# Substitutions in a nanobody designed against an Anaplasma frataxin domain protein

The starting design is a nanobody (VHH) whose three CDR loops sit against the strands and an adjoining loop of its target, a frataxin domain containing protein from Anaplasma. All structures and binding effects described here are predicted, not measured.

Target sequence: MKSSPTSDLKVVARDALDSLLSMIEQVDVEGRIECDAGDGIIEATCDGLVYLISWHQPSSQIWVASPISGSVRFSYNADDALWRDTQNARELLSFVKQDICAAFGLREQ

Starting nanobody: QLQLVESGGGLVQAGGSMRLSCAASRNIRFYTVGWHRQAPGKQRELVAKIFSGLIEYADSVKGRFTISRDNTKNTVYLQMNSLKVEDTAVYYCAAINMMSDETYWGQGTQVTVSS

Folding the sequences together gives this model.
């Protein structure tokens, strides 16, 4: 029997956070970012700036707090199996890759 | 329980300067911290806010006010220069937890700008 959408979504969100952490590690070729991840939270620090990504269970969203973009919130879109921001439908991994590279002054790949 | 205590308000002549402080009871690096003001008979309005490297000012104070933070002291400052009578208000410090949206307010400090 298929699990409920809510319990699947927490697992899907965990997988998204794992993908984000892997992406951050890949773009940080110079080792400038200090990452602390756990309990549904990724904290990335570079040059005194803080970049936050968290699972917010009450809203079933992934929340980003960016030193350049501020608060951006992503809901899961079951139709395309992607997390998309609530205002502009930007895809989570692509957005964070571009945004964190700009925020920390990393070279884009 | 984040507690915020404002200080530095008082009476100042137009054209003068004043610095407000907002001391937090614990680390504020995960918070957006800002100053709001409320003049008599008016709605409370955002003056300035800061999160990490992101700073925002109301149009009415750009170029005259500067917000800054000292994470080692868990304190946010508002440096107010070229003060005008229109800046007279109660100034409130507010902090918003970026991971929960929980919001905390200080009790406010009066700033009075006399001509």
């Amino acid at each position: 029997m298929k699990s409920s959408p809510t319990s699947d979504l927490k697992v899907v969100a965990r997988d998204a956070l794992d993908s984000l952490l892997s992406m951050i590690e890949q773009v940080d070729v110079e080792g400038r970012i200090e990452c602390d991840a756990g309990d549904g939270i990724i904290e990335a620090t570079c040059d005194g700036l803080v970049y936050l990504i968290s699972w917010h269970q009450p809203s079933s969203q992934i929340w980003v707090a960016s030193p350049i973009s501020g608060s951006v919130r992503f809901s899961y879109n079951a139709d395309d199996a992607l997390w998309r921001d609530t205002q502009n439908a930007r895809e989570l991994l692509s957005f964070v890759k571009q945004d964190i590279c700009a925020a920390f002054g990393l070279r884009e790949q | 329980q984040l507690q915020l205590v404002e200080s530095g308000g008082g009476l100042v002549q137009a054209g003068g300067s004043m610095r407000l402080s907002c001391a937090a009871s614990r680390n504020i690096r995960f918070y957006t911290v800002g100053w709001h003001r409320q003049a008599p008979g008016k709605q409370r309005e955002l003056v300035a806010k800061i999160f990490s490297g992101l700073i925002e000012y109301a149009d009415s104070v750009k170029g005259r006010f500067t917000i800054s933070r000292d994470n080692t002291k868990n304190t946010v400052y508002l440096q107010m220069n070229s003060l005008k009578v229109e800046d007279t208000a109660v100034y409130y410090c507010a902090a918003i937890n970026m991971m929960s949206d929980e919001t905390y307010w200080g009790q406010g400090t009066q700033v009075t700008v006399s001509s």

Numbering is sequential along each chain and follows no antibody scheme. In CDR1, Arg29 and Phe30 meet target Glu43. In CDR2, Phe51, Ser52 and Leu54 lie along the target from Ala65 to Ile68, with Ser52 also reaching Val50. In CDR3, Met98 rests on target Ala65, Met99 on Ile41, and Asp101 against Trp63 and Arg73. Each variant is made from and compared with the reference, the best design up to that point.

1. The predicted interaction between the target and the S52A variant suffers greatly. Binder Ser52 hydrogen bonds to the backbone of target Val50 and rests on Pro67; with alanine, the nanobody cannot be placed reliably. The swap removes only a hydroxyl, which suggests that this hydrogen bond is an anchor.

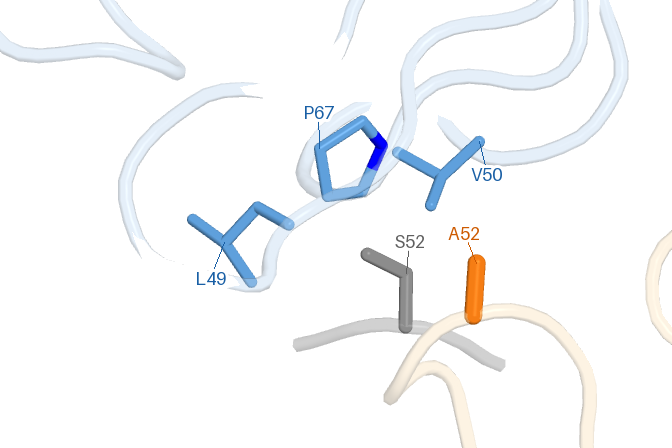
S52A beside target Leu49, Val50 and Pro67, with the old side chain gray, the new one orange and target residues blue. Throughout, dashed lines are the polar contacts of just the one model drawn; the description keeps to bonds found in a majority of the models.

2. As a result of F51Q/G53W, predicted affinity falls sharply. Binder Phe51 lies against target Ala65 and Ser66, while Gly53 grazes target Leu49 and Pro67. The variant has no well-defined binding mode. Either losing the aromatic ring or crowding the glycine site could be responsible.

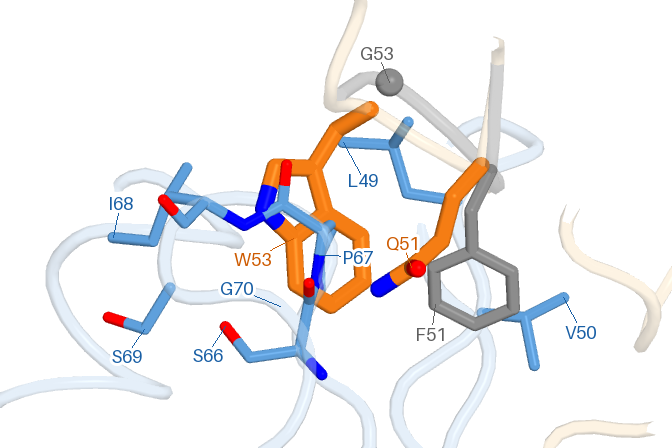
F51Q/G53W laid onto the reference pose, with target Leu49, Val50 and Ser66 to Gly70.

3. Relative to the reference, S52I/D101Q greatly weakens the modelled association. Isoleucine cannot make the serine's hydrogen bond to target Val50, and glutamine lacks the charge that pairs binder Asp101 with target Arg73. No dependable complex emerges, and both losses may contribute.

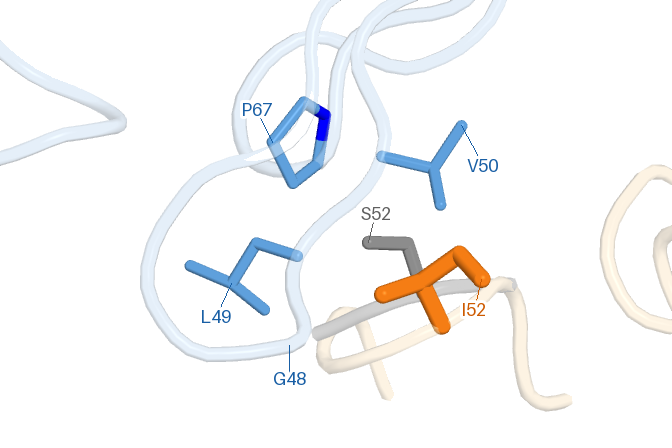
S52I laid onto the reference pose, near target Gly48, Leu49, Val50 and Pro67.

4. Introducing R29Y/F51L is expected to lower binding substantially. Tyrosine cannot keep the salt bridge from binder Arg29 to target Glu43, and leucine offers target Ala65 and Ser66 less surface than phenylalanine. The variant's placement is uncertain, and the two effects cannot be separated.

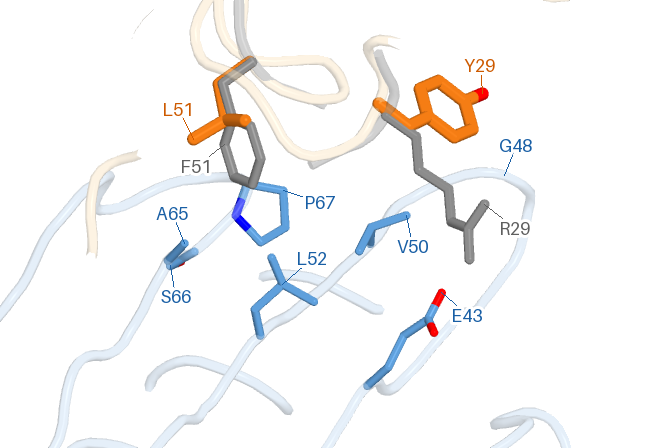
R29Y/F51L laid onto the reference pose, with target Glu43, Val50, Leu52, Ala65 and Ser66.

5. The computed interaction between the target and the M98W variant suffers badly. Binder Met98 rests on target Ala65, on the face of the strands, whereas the tryptophan variant finds no convincing fit. A flexible chain probably suits a space that a rigid double ring overfills.

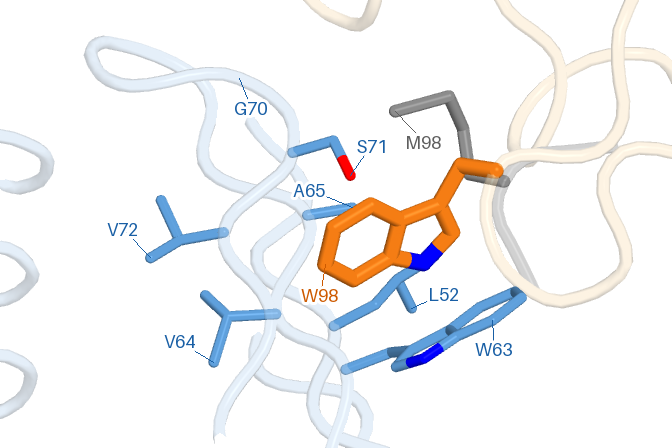
M98W laid onto the reference pose, among target Leu52, Trp63, Ala65 and Ser71.

6. With F51S/M99Y, predicted affinity decreases steeply. Serine removes most of the binder side chain that covers target Ala65 and Ser66, while tyrosine puts a stiff ring where binder Met99 meets target Ile41. Either change could explain why the complex is no longer well defined.

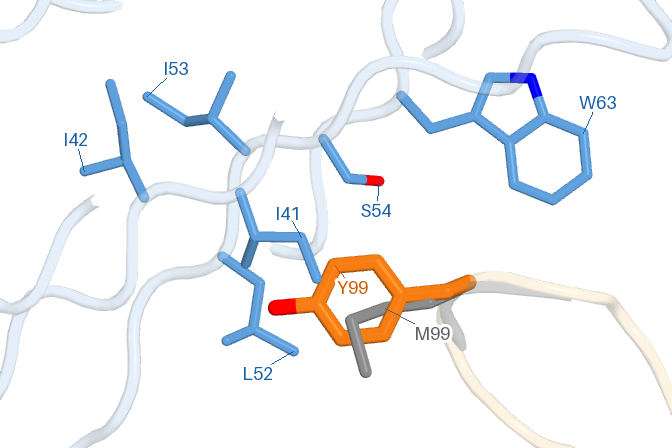
M99Y laid onto the reference pose, near target Ile41, Leu52, Ser54 and Trp63.

7. Compared with the reference, L54I/S100D greatly weakens the predicted association. Binder Leu54 contacts target Pro67 and Ile68 and shares a backbone hydrogen bond with the proline; binder Ser100 only brushes target His56 and Trp63. The variant has no reliable placement, perhaps because of branching close to the bonded backbone or a new negative charge beside binder Asp101.

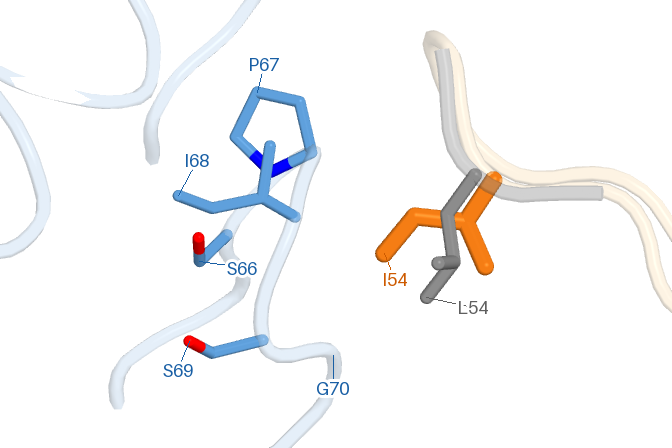
L54I beside the target loop from Ser66 to Gly70.

8. Introducing S52V/D101L is predicted to lower binding severely. These nonpolar side chains can reproduce neither the hydrogen bond to target Val50 nor the salt bridge to Arg73, and no clear binding mode remains. Hydrophobic surface appears unable to stand in for this pair of polar contacts.

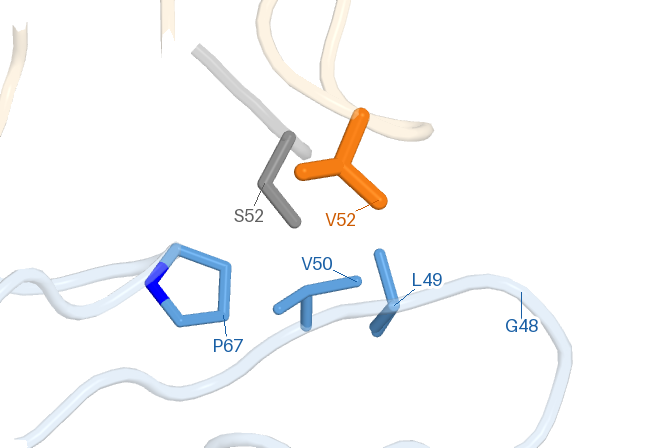
S52V with target Gly48, Leu49, Val50 and Pro67.

9. The modelled interaction between the target and the F30W/G53W variant suffers greatly. Binder Phe30 lies on target Glu43 and Leu52, and Gly53 sits close to target Leu49 and Pro67. With both enlarged, the nanobody's position is uncertain. Crowding is plausible, but G53W also occurs in variant 2, so F30W need not be the cause.

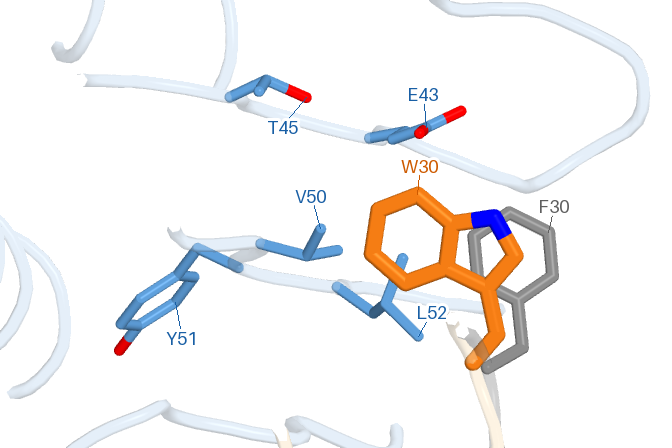
F30W laid onto the reference pose, near target Glu43, Thr45, Val50 and Leu52.

10. As a result of F30Y, predicted affinity increases. Binder Tyr30 keeps the ring contacts with target Glu43 and Leu52 and adds a hydrogen bond to Glu43. Neighbouring Arg29 also gains a hydrogen bond to target Thr45. The hydroxyl probably helps by giving the carboxylate a polar partner at no cost in packing. This variant becomes the reference.

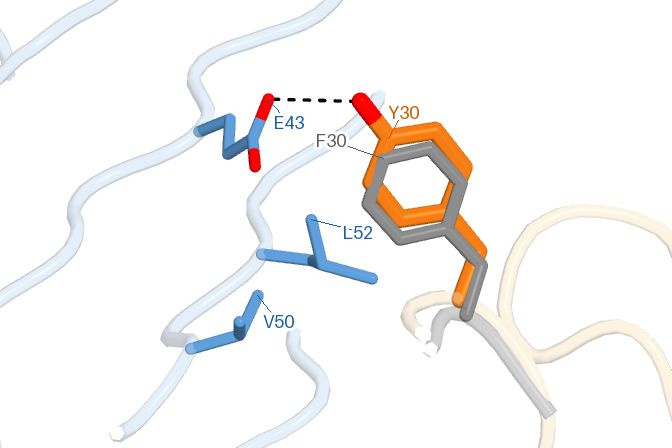
F30Y with target Glu43, Val50 and Leu52.

11. Against the new reference, F51I/L54G greatly weakens the computed association. In that reference, binder Phe51 touches target Leu52 as well as Ala65 and Ser66, and binder Leu54 covers target Pro67 and Ile68. The variant cannot be positioned with confidence, possibly because CDR2 loses packing surface at both sites and becomes more flexible.

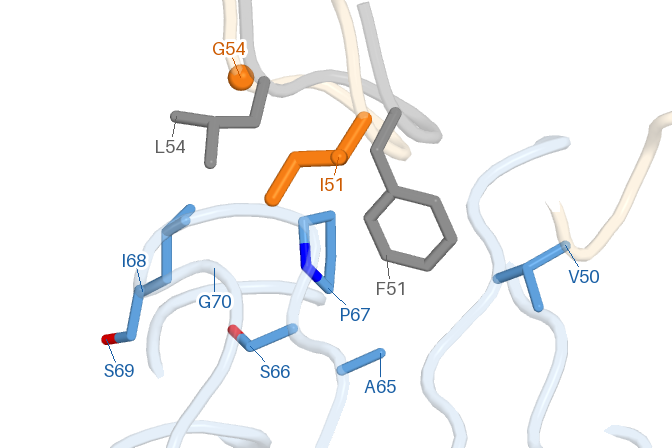
F51I/L54G laid onto the reference pose, with target Val50 and Ala65 to Gly70.

12. Introducing L54F is expected to leave binding about the same. Binder Phe54 keeps the backbone hydrogen bond to target Pro67 and the contacts with Pro67 and Ile68, and extends to Ser69 and Gly70. Binder Arg29 also picks up target Val50. The added contacts bring no evident benefit, and leucine is retained.

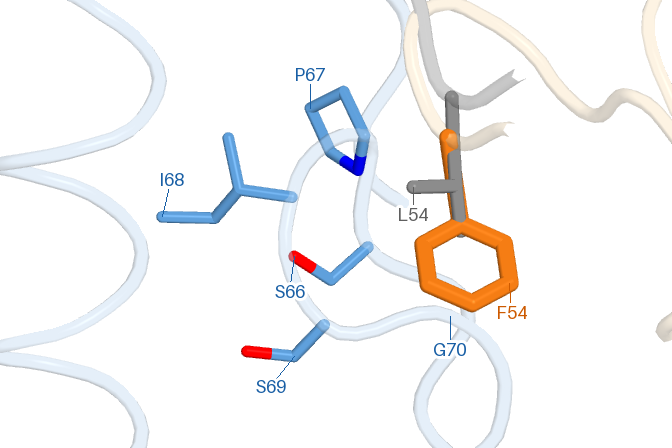
L54F beside the target loop from Ser66 to Gly70.

13. The predicted interaction between the target and the F51M/D101Q variant suffers severely. Methionine is hydrophobic but offers no flat ring to target Leu52, Ala65 and Ser66, and glutamine forfeits the charge pairing with target Arg73. No trustworthy arrangement results, and neither swap can be singled out.

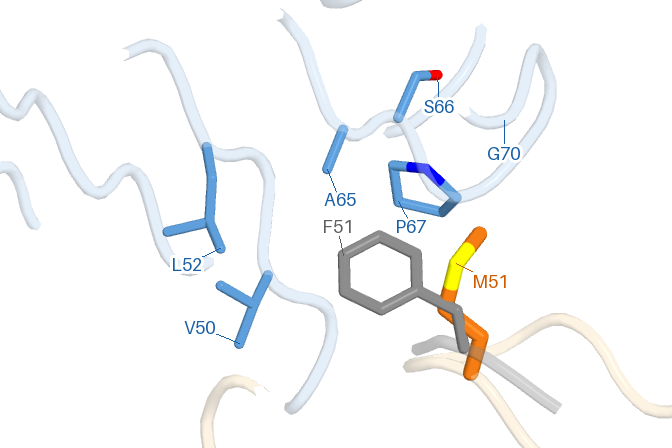
F51M among target Val50, Leu52, Ala65, Ser66 and Pro67.

14. With G53S, computed affinity drops sharply. Where glycine makes only glancing contact, binder Ser53 hydrogen bonds to the backbone of target Pro67. However, binder Phe51 loses target Ser66, and binder Leu54 loses both its backbone hydrogen bond and its packing with Pro67. Even a small side chain seems to displace CDR2, costing more than the new bond provides.

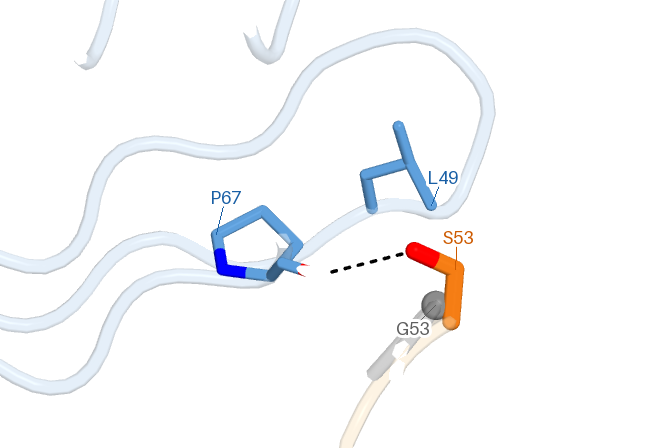
G53S with target Leu49 and Pro67.

15. Relative to the reference, T32S/S100T strengthens the predicted association. Binder position 32 has no persistent target contact before or after, and Thr100, like serine, only skims target His56 and Trp63. Binder Leu54 loses its contact with target Ile68. The contacts do not explain the gain, and both swaps pass together into the new reference.

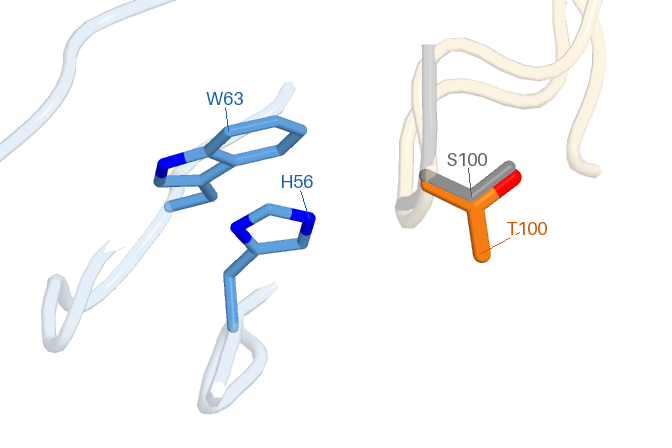
S100T with target His56 and Trp63.

16. Introducing D101V is predicted to lower binding greatly. Binder Asp101 lies against target Trp63 and forms a salt bridge with Arg73; with valine, no reliable complex is obtained. This single swap suggests that the carboxylate matters, consistent with the paired variants that place glutamine or leucine here.

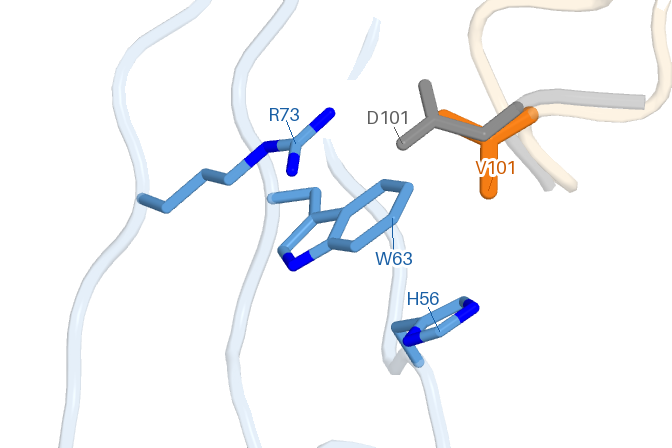
D101V laid onto the reference pose, with target His56, Trp63 and Arg73.

17. The modelled interaction between the target and the F51L/L54M variant suffers heavily. The swaps replace the binder ring lying on target Leu52, Ala65 and Ser66 and the leucine resting on Pro67, leaving the binding mode unresolved. Loss of the ring is a plausible cause, although a contribution from L54M cannot be excluded.

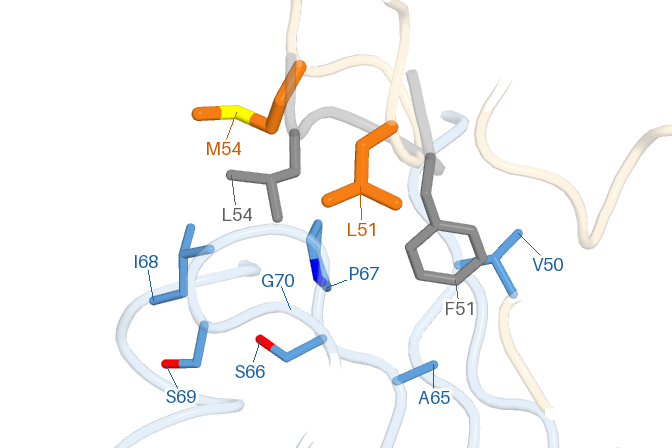
F51L/L54M with target Val50 and Ala65 to Gly70.

The best design of the series is variant 15, which carries F30Y/T32S/S100T. It has a confidently modelled interface and is predicted to bind far better than the starting design.

Final nanobody: QLQLVESGGGLVQAGGSMRLSCAASRNIRYYSVGWHRQAPGKQRELVAKIFSGLIEYADSVKGRFTISRDNTKNTVYLQMNSLKVEDTAVYYCAAINMMTDETYWGQGTQVTVSS

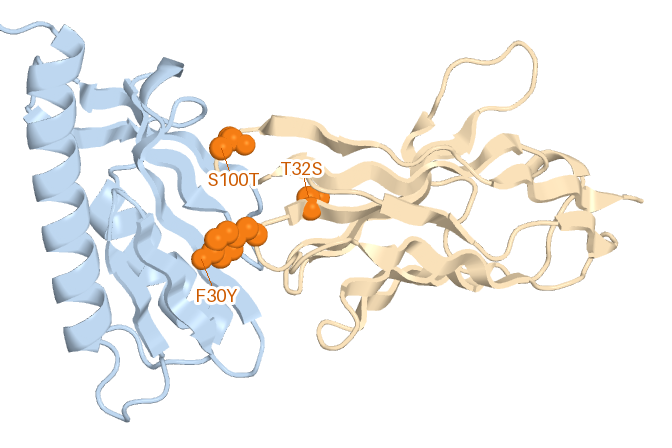
The whole final complex, with the target pale blue, the binder pale orange and the side chains that differ from the start (F30Y/T32S/S100T) as orange spheres.

Against this target, the predictions favor polar anchors around a hydrophobic patch. In CDR1, they favor Tyr30, which covers target Leu52 and hydrogen bonds to Glu43, alongside the salt bridge from Arg29. In CDR3, they favor a negative charge at 101 facing target Arg73, with flexible Met98 on target Ala65 and Met99 on target Ile41 and Ser54. Binder Ser32 and Thr100 are favored as a pair, for no evident structural reason.

In CDR2, the preferred arrangement has the Ser52 hydroxyl on the backbone of target Val50, glycine at 53, and leucine or phenylalanine at 54 with its backbone bonded to target Pro67. An aromatic Phe51 also appears preferred, although it is only ever replaced alongside another swap. The changes most clearly disfavored in the binder are removing the hydroxyl at 52, adding a side chain at 53, placing a bulky ring at 98 and losing the charge at 101.